# Side-chain swaps in a nanobody against 8-oxo-dGTP diphosphatase

The target is 8-oxo-dGTP diphosphatase from Spirochaetota.

Target sequence: MNINSKVRYISAGLLIKDRKVLVALRKEKLWEFPGGKLESDENNESALIREFQEEMSIAVKPVEEVASVEIDNNDNSVDIFIFILVTGDPAGIQLKVHSEYKFVSIDELRNLELCVPDKILINDNVEALKKYID

Starting nanobody, numbered sequentially along the chain: QVQLQESGGGLVQAGGSLRLSCAVSGSTVSLYTMDWYRQAPGKQRELVASLFTSGKTNYADSVKGRFTITRDNAKNTVYLQMNSLKPEDTAVYYCHALPRGVIIRGSNLSYWGQGTQVTVSS

The two are predicted to dock like this:
Amino acid sequence: MNINSKVRYISAGLLIKDRKVLVALRKEKLWEFPGGKLESDENNESALIREFQEEMSIAVKPVEEVASVEIDNNDNSVDIFIFILVTGDPAGIQLKVHSEYKFVSIDELRNLELCVPDKILINDNVEALKKYID
Amino acid sequence: QVQLQESGGGLVQAGGSLRLSCAVSGSTVSLYTMDWYRQAPGKQRELVASLFTSGKTNYADSVKGRFTITRDNAKNTVYLQMNSLKPEDTAVYYCHALPRGVIIRGSNLSYWGQGTQVTVSS
């Protein structure tokens, strides 16, 4: 059956420091890689640069696309997440949306309560992700 | 070494139909979100249709109701059925594949075909 589903494109950043990756805590008490939906005229990189500035008050430089995750939602919509390796100086982080942030290892990620797309990324790809983080 | 090969383009009169094919080699088509893009001369490439790994589809407003994207897993091929063609559908049509999961470092995240010309005469 050919159903015309709504689609959203979301970029999320993997900011690596000392073999650990930045995660931030949402008010719903779920951890996520920072990012957000693409706005008009944006590509994945420009959206991510904007989102890190808006949410964490830092500039980041996108380096390379790492992964994609497809979320099939119950409301006849599909979310496409693109995860991008970024560089930036975490010393300047000032949270504007999240209540908390930390840098965690891949092993620590497995034990965090993550948002669904981030959980899918981690659960299915631990060994491949180590090649980017470690 | 995933490769995408488009075919089925050509010249057609307005109101006519064409079916484009995108044969995938080097991997299994059902592992990818498969897209068709098009690019008219002097314009930016635009997304026309998507077939997600779940089987759900999405179409640009300009082609909704006229174009249908489908997949044949046995032939490892994606199709774009284009009906009620208009001169403004004239473009090079590109097949695009986006995998799920983490890619091998140094590889491309996604793959493109070479394109196939569609020309709709008035």

All structures and binding effects described here are computed predictions, not measurements.

## Step 1: K56L

For the K56L variant, predicted affinity falls sharply relative to the parent, the best design so far and here the starting nanobody. In CDR2, K56 lies against target S5, D72 and V78, forms a salt bridge with D72 and hydrogen-bonds to the N73 backbone. With leucine, the complex cannot be modelled reliably. Leucine offers neither charge nor a side-chain hydrogen-bond donor, which probably matters on this polar patch.

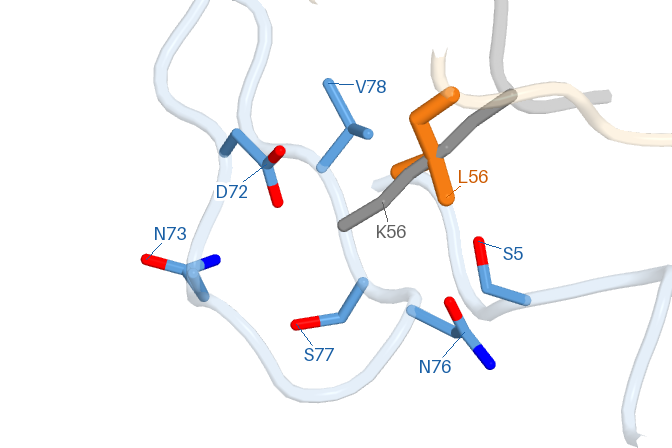
K56L near target S5, D72, N73 and V78, with the old side chain gray, the new one orange and target residues blue. In every panel, a dashed line is a polar contact in that particular model; the text follows the consensus of the predictions, so the two can differ.

## Step 2: N58M

The modelled interaction of the N58M variant loses a great deal of strength against the parent. N58, also in CDR2, hydrogen-bonds to the backbone of target S5 and rests against V7. The variant has no dependable placement on the target, so the cause is uncertain. Methionine's long, flexible chain may be a poor fit here.

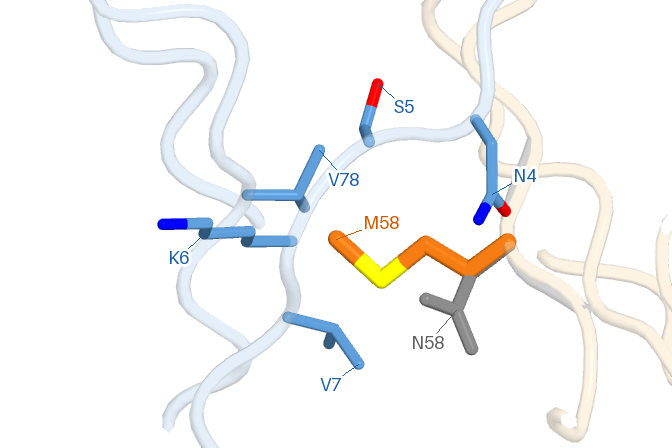
N58M laid onto the parent's pose, near target S5, K6, V7 and V78.

## Step 3: I103V

For the I103V variant, the predicted strength of binding grows greatly. In CDR3, isoleucine and valine both lie against target V66, pair with it backbone to backbone, and hydrogen-bond through their main chain to Y132. The only change is that binder V102 loses contact with V66, so the contacts do not explain the gain. Valine, one carbon smaller but still β-branched, may sit more easily along the target strand. I103V joins the parent.

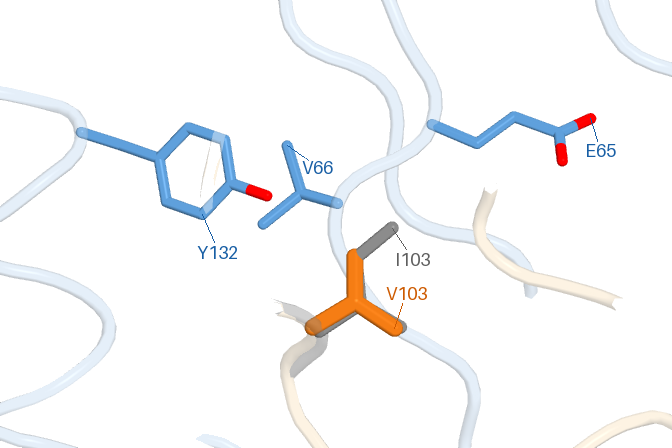
I103V beside target E65, V66 and Y132.

## Step 4: P99F

If P99F is tested, it should come out ahead of the parent. This CDR3 position makes a backbone hydrogen bond to target S68 with either residue, and the new ring adds no contact. Elsewhere, binder Y59 gains contact with target N4, while binder R105 loses a hydrogen bond to the Y132 backbone. The benefit may be indirect, with the loop freed from proline's constraint. P99F is carried forward alongside I103V.

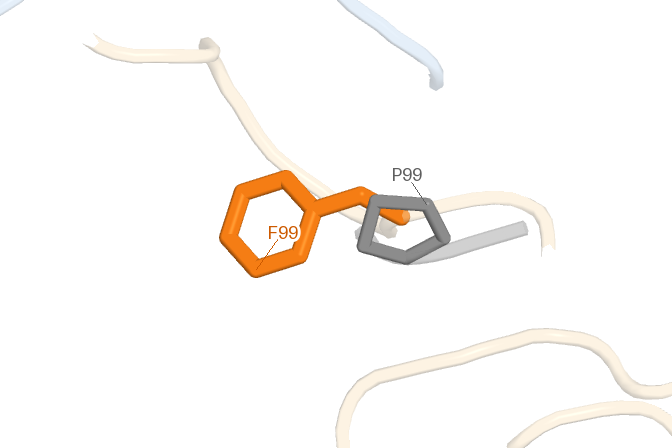
P99F, with no target residue close enough to be drawn.

## Step 5: L109F

The predicted affinity conferred by L109F trails far behind that of the parent. L109 in CDR3 sits against target strand residues E65, A67, S68 and I82. Phenylalanine keeps these and adds V66, but binder L98 loses target I82, F99 loses its bond to S68, and Y59 its bond to N2. The rigid ring probably crowds the neighboring part of CDR3 off the strands. Leucine stays.

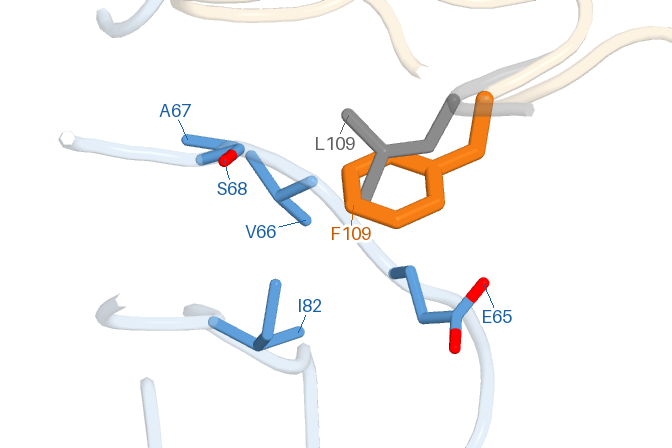
L109F against target E65, V66, A67, S68 and I82.

## Step 6: R105L

Variant R105L has lower predicted affinity than the parent. R105 in CDR3 hydrogen-bonds to the backbone of K131 in a target helix, whereas leucine only grazes that residue. Binder V102 and V103 also lose their interactions with target Y132. Arginine's long reach and polar tip seem to hold this stretch of the loop against the helix, and it is retained.

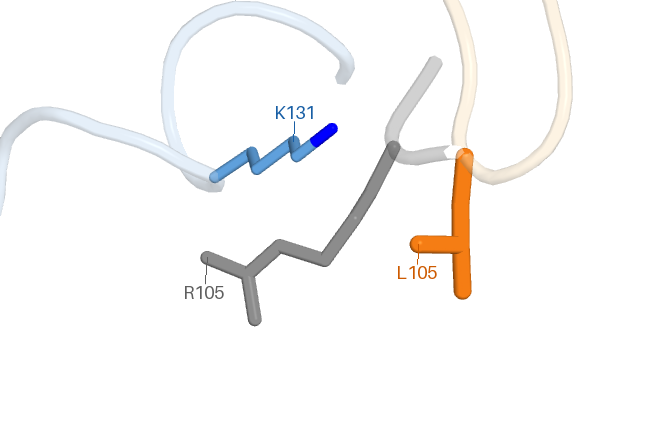
R105L next to target K131.

## Step 7: F52L

For the F52L variant, computed affinity falls relative to the parent. The CDR2 ring of F52 covers target V7, E70, V78 and I80, a largely hydrophobic strand surface. Leucine no longer reaches I80. Binder K56 also loses target V78, and the hydrogen bonds from binder N58 to S5 and V102 to N125 disappear. A smaller side chain apparently leaves the patch underfilled, so F52 stays.

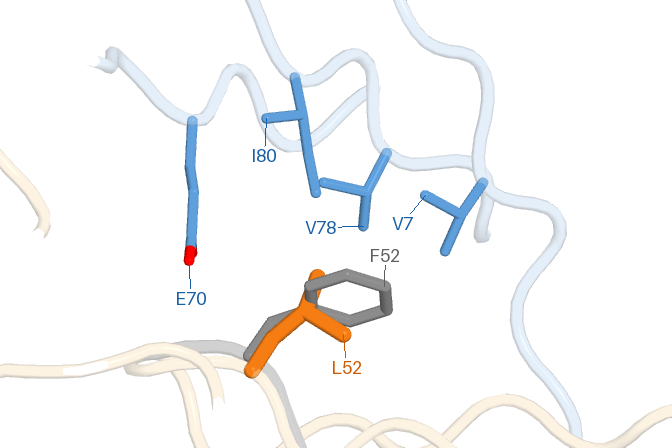
F52L over target V7, E70, V78 and I80.

## Step 8: V102W

The interaction made by the V102W variant is predicted to keep about the strength of the parent's. V102 in CDR3 nestles between target strand residue A67 and helix residues N125, A128, L129 and Y132. Tryptophan extends to L14, V66 and L121 but gives up the backbone hydrogen bond to N125. Binder K56 also loses target S5 and V78, and Y59 loses its bond to N2. The extra burial may just offset these losses, and the swap is not adopted.

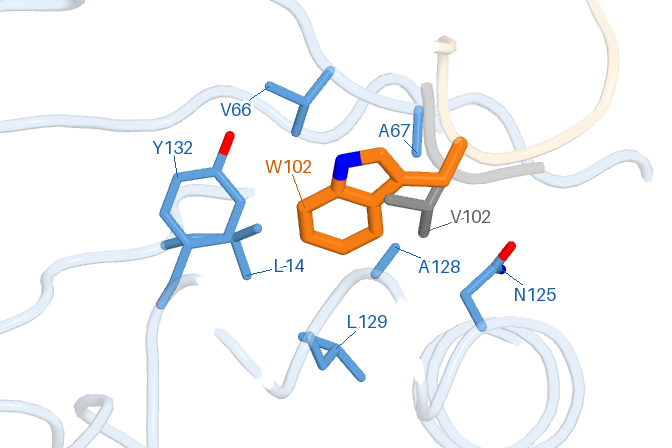
V102W among target L14, V66, A67, N125, A128, L129 and Y132.

## Step 9: K56Y

For the K56Y variant, the modelled strength of binding shrinks drastically. Tyrosine still meets target D72 and V78, but lacks lysine's contact with S5 and its hydrogen bond to the N73 backbone. Nearby, binder N58 loses its bond to target S5, and Y59 loses interactions with N2 and N4. Together with K56L, this suggests that the site prefers a flexible, positively charged chain beside the acidic D72. Lysine remains.

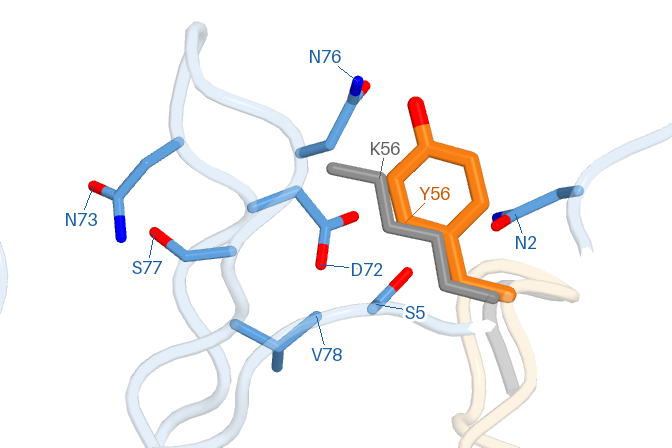
K56Y near target S5, D72, N73 and V78.

## Step 10: V102K

If V102K is tested, it should come out far behind the parent. Valine occupies the mostly nonpolar pocket around target A67, A128, L129 and Y132, and with lysine there is no trustworthy model of the complex. Since the much larger tryptophan is tolerated, size is unlikely to be the problem. Burying a charge is the more plausible cost.

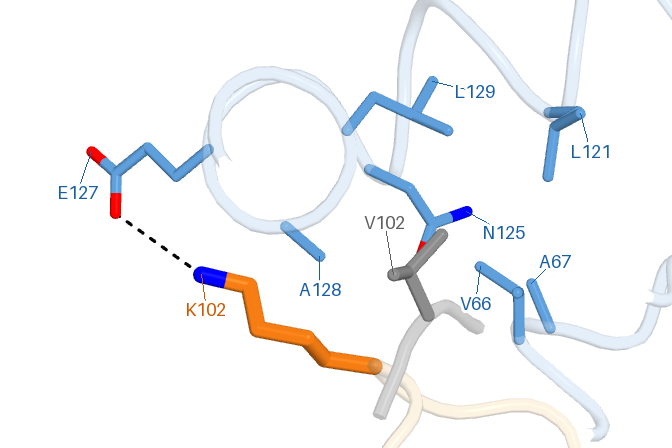
V102K near target V66, A67, L121, N125, A128 and L129.

## Step 11: F52D

The affinity expected from F52D trails the parent's by a wide margin. The variant does not settle into a credible binding position, so its contacts are unknown. Aspartate removes the ring that covers target V7, V78 and I80 and would bring a negative charge close to E70. Both changes are likely to be unfavorable.

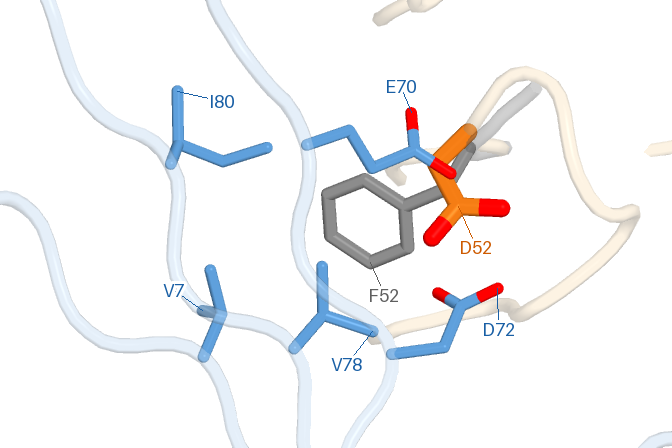
F52D laid onto the parent's pose, near target V7, E70, D72, V78 and I80.

## Step 12: F52M

Variant F52M shows lower modelled affinity than the parent. Like leucine, methionine keeps target V7, E70 and V78 but misses I80, and binder K56 loses its hydrogen bond to the N73 backbone. Nonpolar character seems enough to preserve the binding mode, but of the residues tried, only phenylalanine spans the whole patch. It stays in place.

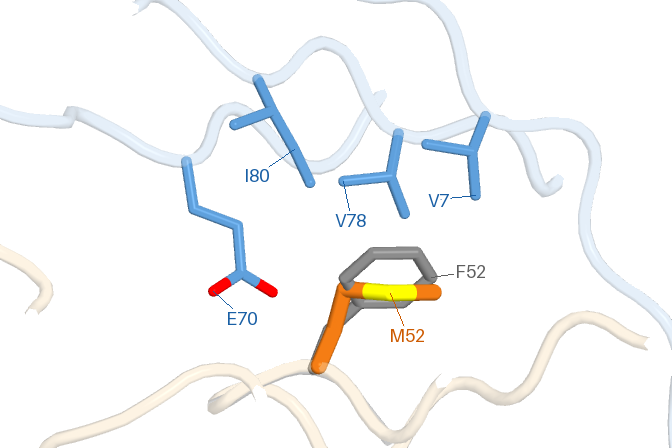
F52M over target V7, E70, V78 and I80.

## Step 13: Y59W

For the Y59W variant, predicted affinity stays about level with the parent. Y59 in CDR2 lies along the target's N-terminal loop, touching and hydrogen-bonding to N2 and N4. Tryptophan drops the N2 bond, keeps the backbone bond to N4 and adds contact with I3. Binder N58 gains a bond to target N4, while binder F52, T57 and K64 lose interactions with E70, I3 and N4, respectively. The contacts rearrange without evident benefit, and tyrosine is kept.

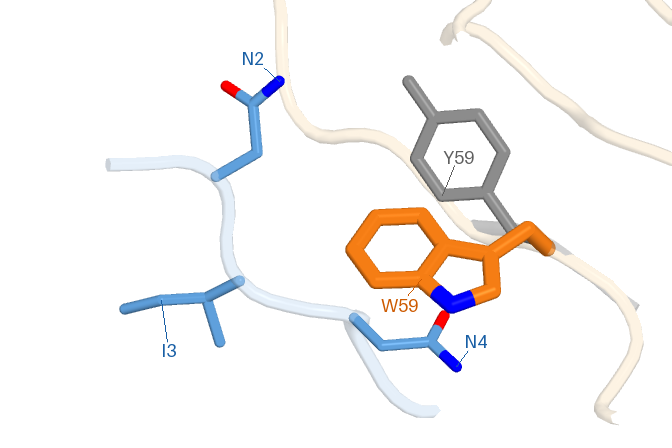
Y59W alongside target N2, I3 and N4.

## Step 14: R100K

The computed interaction of the R100K variant keeps roughly the parent's strength. R100 in CDR3 only brushes target S68 and E70, while lysine lies more closely against E70. Neither forms a salt bridge in this comparison, and both are positively charged, which may be why the swap matters little. The parent is unchanged.

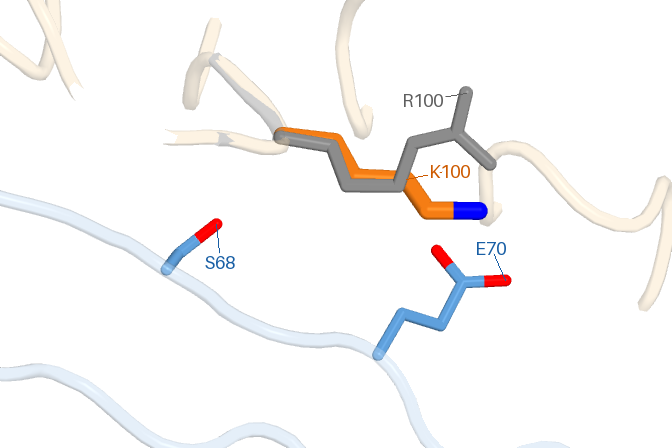
R100K near target S68 and E70.

## Step 15: N58I

For the N58I variant, the predicted strength of binding grows. Isoleucine gives up the hydrogen bond to the target S5 backbone, keeps V7 and adds contact with K6, S77 and V78. Binder L47, in the framework, now reaches target V7, and L98 reaches I80. In exchange, binder S54 and T57 lose hydrogen bonds to E70 and I3, and K56 loses contact with S5.

Nonpolar packing appears to outweigh those losses. Methionine fares very badly here, albeit in an earlier parent, so isoleucine's compact, branched shape probably matters. N58I joins I103V and P99F in the parent.

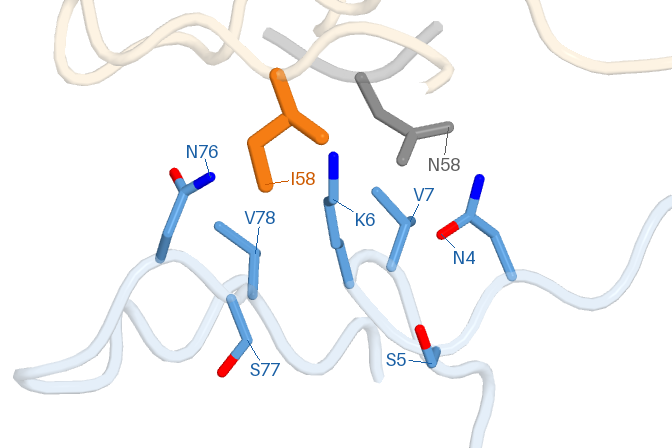
N58I among target S5, K6, V7, S77 and V78.

## Step 16: Y59G

If Y59G is tested, it should come out about level with the parent. With I58 in place, Y59 has only a glancing contact with target K6, and glycine has an equally faint one with N4. As neither enlarging nor removing the side chain changes the prediction much, it probably contributes little. The swap is not carried forward.

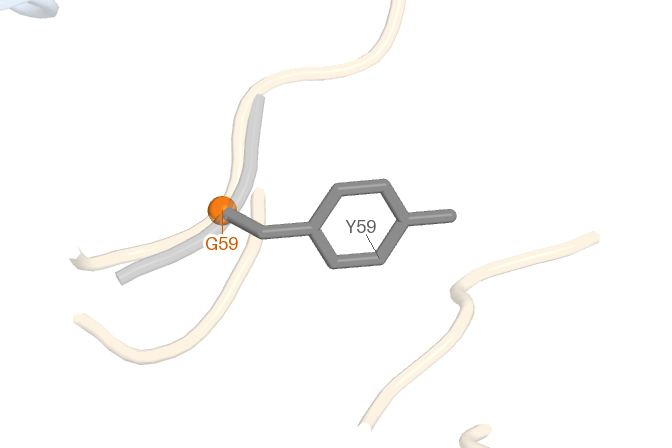
Y59G, with no target residue near enough to be drawn.

## Step 17: R105Q

The modelled affinity conferred by R105Q trails that of the parent. In this parent, R105 forms a salt bridge with target E64 and lies against Y132. Glutamine does neither and only skims K131. As with R105L, binder V102 and V103 lose their interactions with target Y132. Polarity alone seems insufficient without arginine's length and charge, so R105 stays.

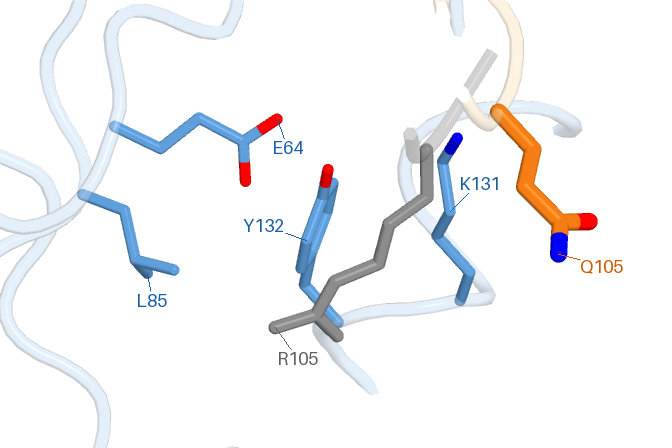
R105Q near target E64, K131 and Y132.

## The resulting design: N58I+P99F+I103V

The best design overall is N58I+P99F+I103V. It is predicted to bind far better than the starting nanobody, and its interface is modelled with confidence.

Final sequence: QVQLQESGGGLVQAGGSLRLSCAVSGSTVSLYTMDWYRQAPGKQRELVASLFTSGKTIYADSVKGRFTITRDNAKNTVYLQMNSLKPEDTAVYYCHALFRGVVIRGSNLSYWGQGTQVTVSS

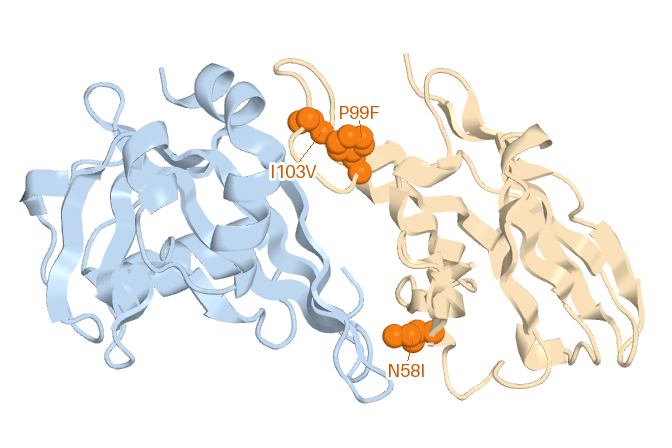
The final complex, with the target pale blue, the binder pale orange and the side chains of N58I+P99F+I103V as orange spheres.

## What the target wants from a binder

The predictions favor a binder that covers the hydrophobic strand surface around target V7, V78 and I80. Phenylalanine at binder position 52 and isoleucine at 58 do this best among the residues tried. At the polar rim, lysine is preferred at binder position 56, beside target D72. Binder T33 and T53 hydrogen-bond to target E70, although neither is varied here.

They also favor a CDR3 that pairs with the target strand, through the backbones of binder G101 and V103 to target S68 and V66. Valine is strongly preferred over isoleucine at 103, and phenylalanine over proline at 99 by a smaller margin, though contacts explain neither gain. Binder position 102 suits a nonpolar side chain, small or large, between strand and helix. Arginine at 105 appears to secure the loop near target E64 and Y132, and leucine at 109 fits against target A67 and I82.

The predictions argue against aspartate or a smaller nonpolar residue at binder position 52, neutral replacements at 56 or 105, methionine at 58, lysine at 102 and phenylalanine at 109. Position 59 is permissive, and 100 accepts arginine or lysine. Added bulk is not favored for its own sake: at 102 and 109, larger side chains touch more of the target without improving predicted binding.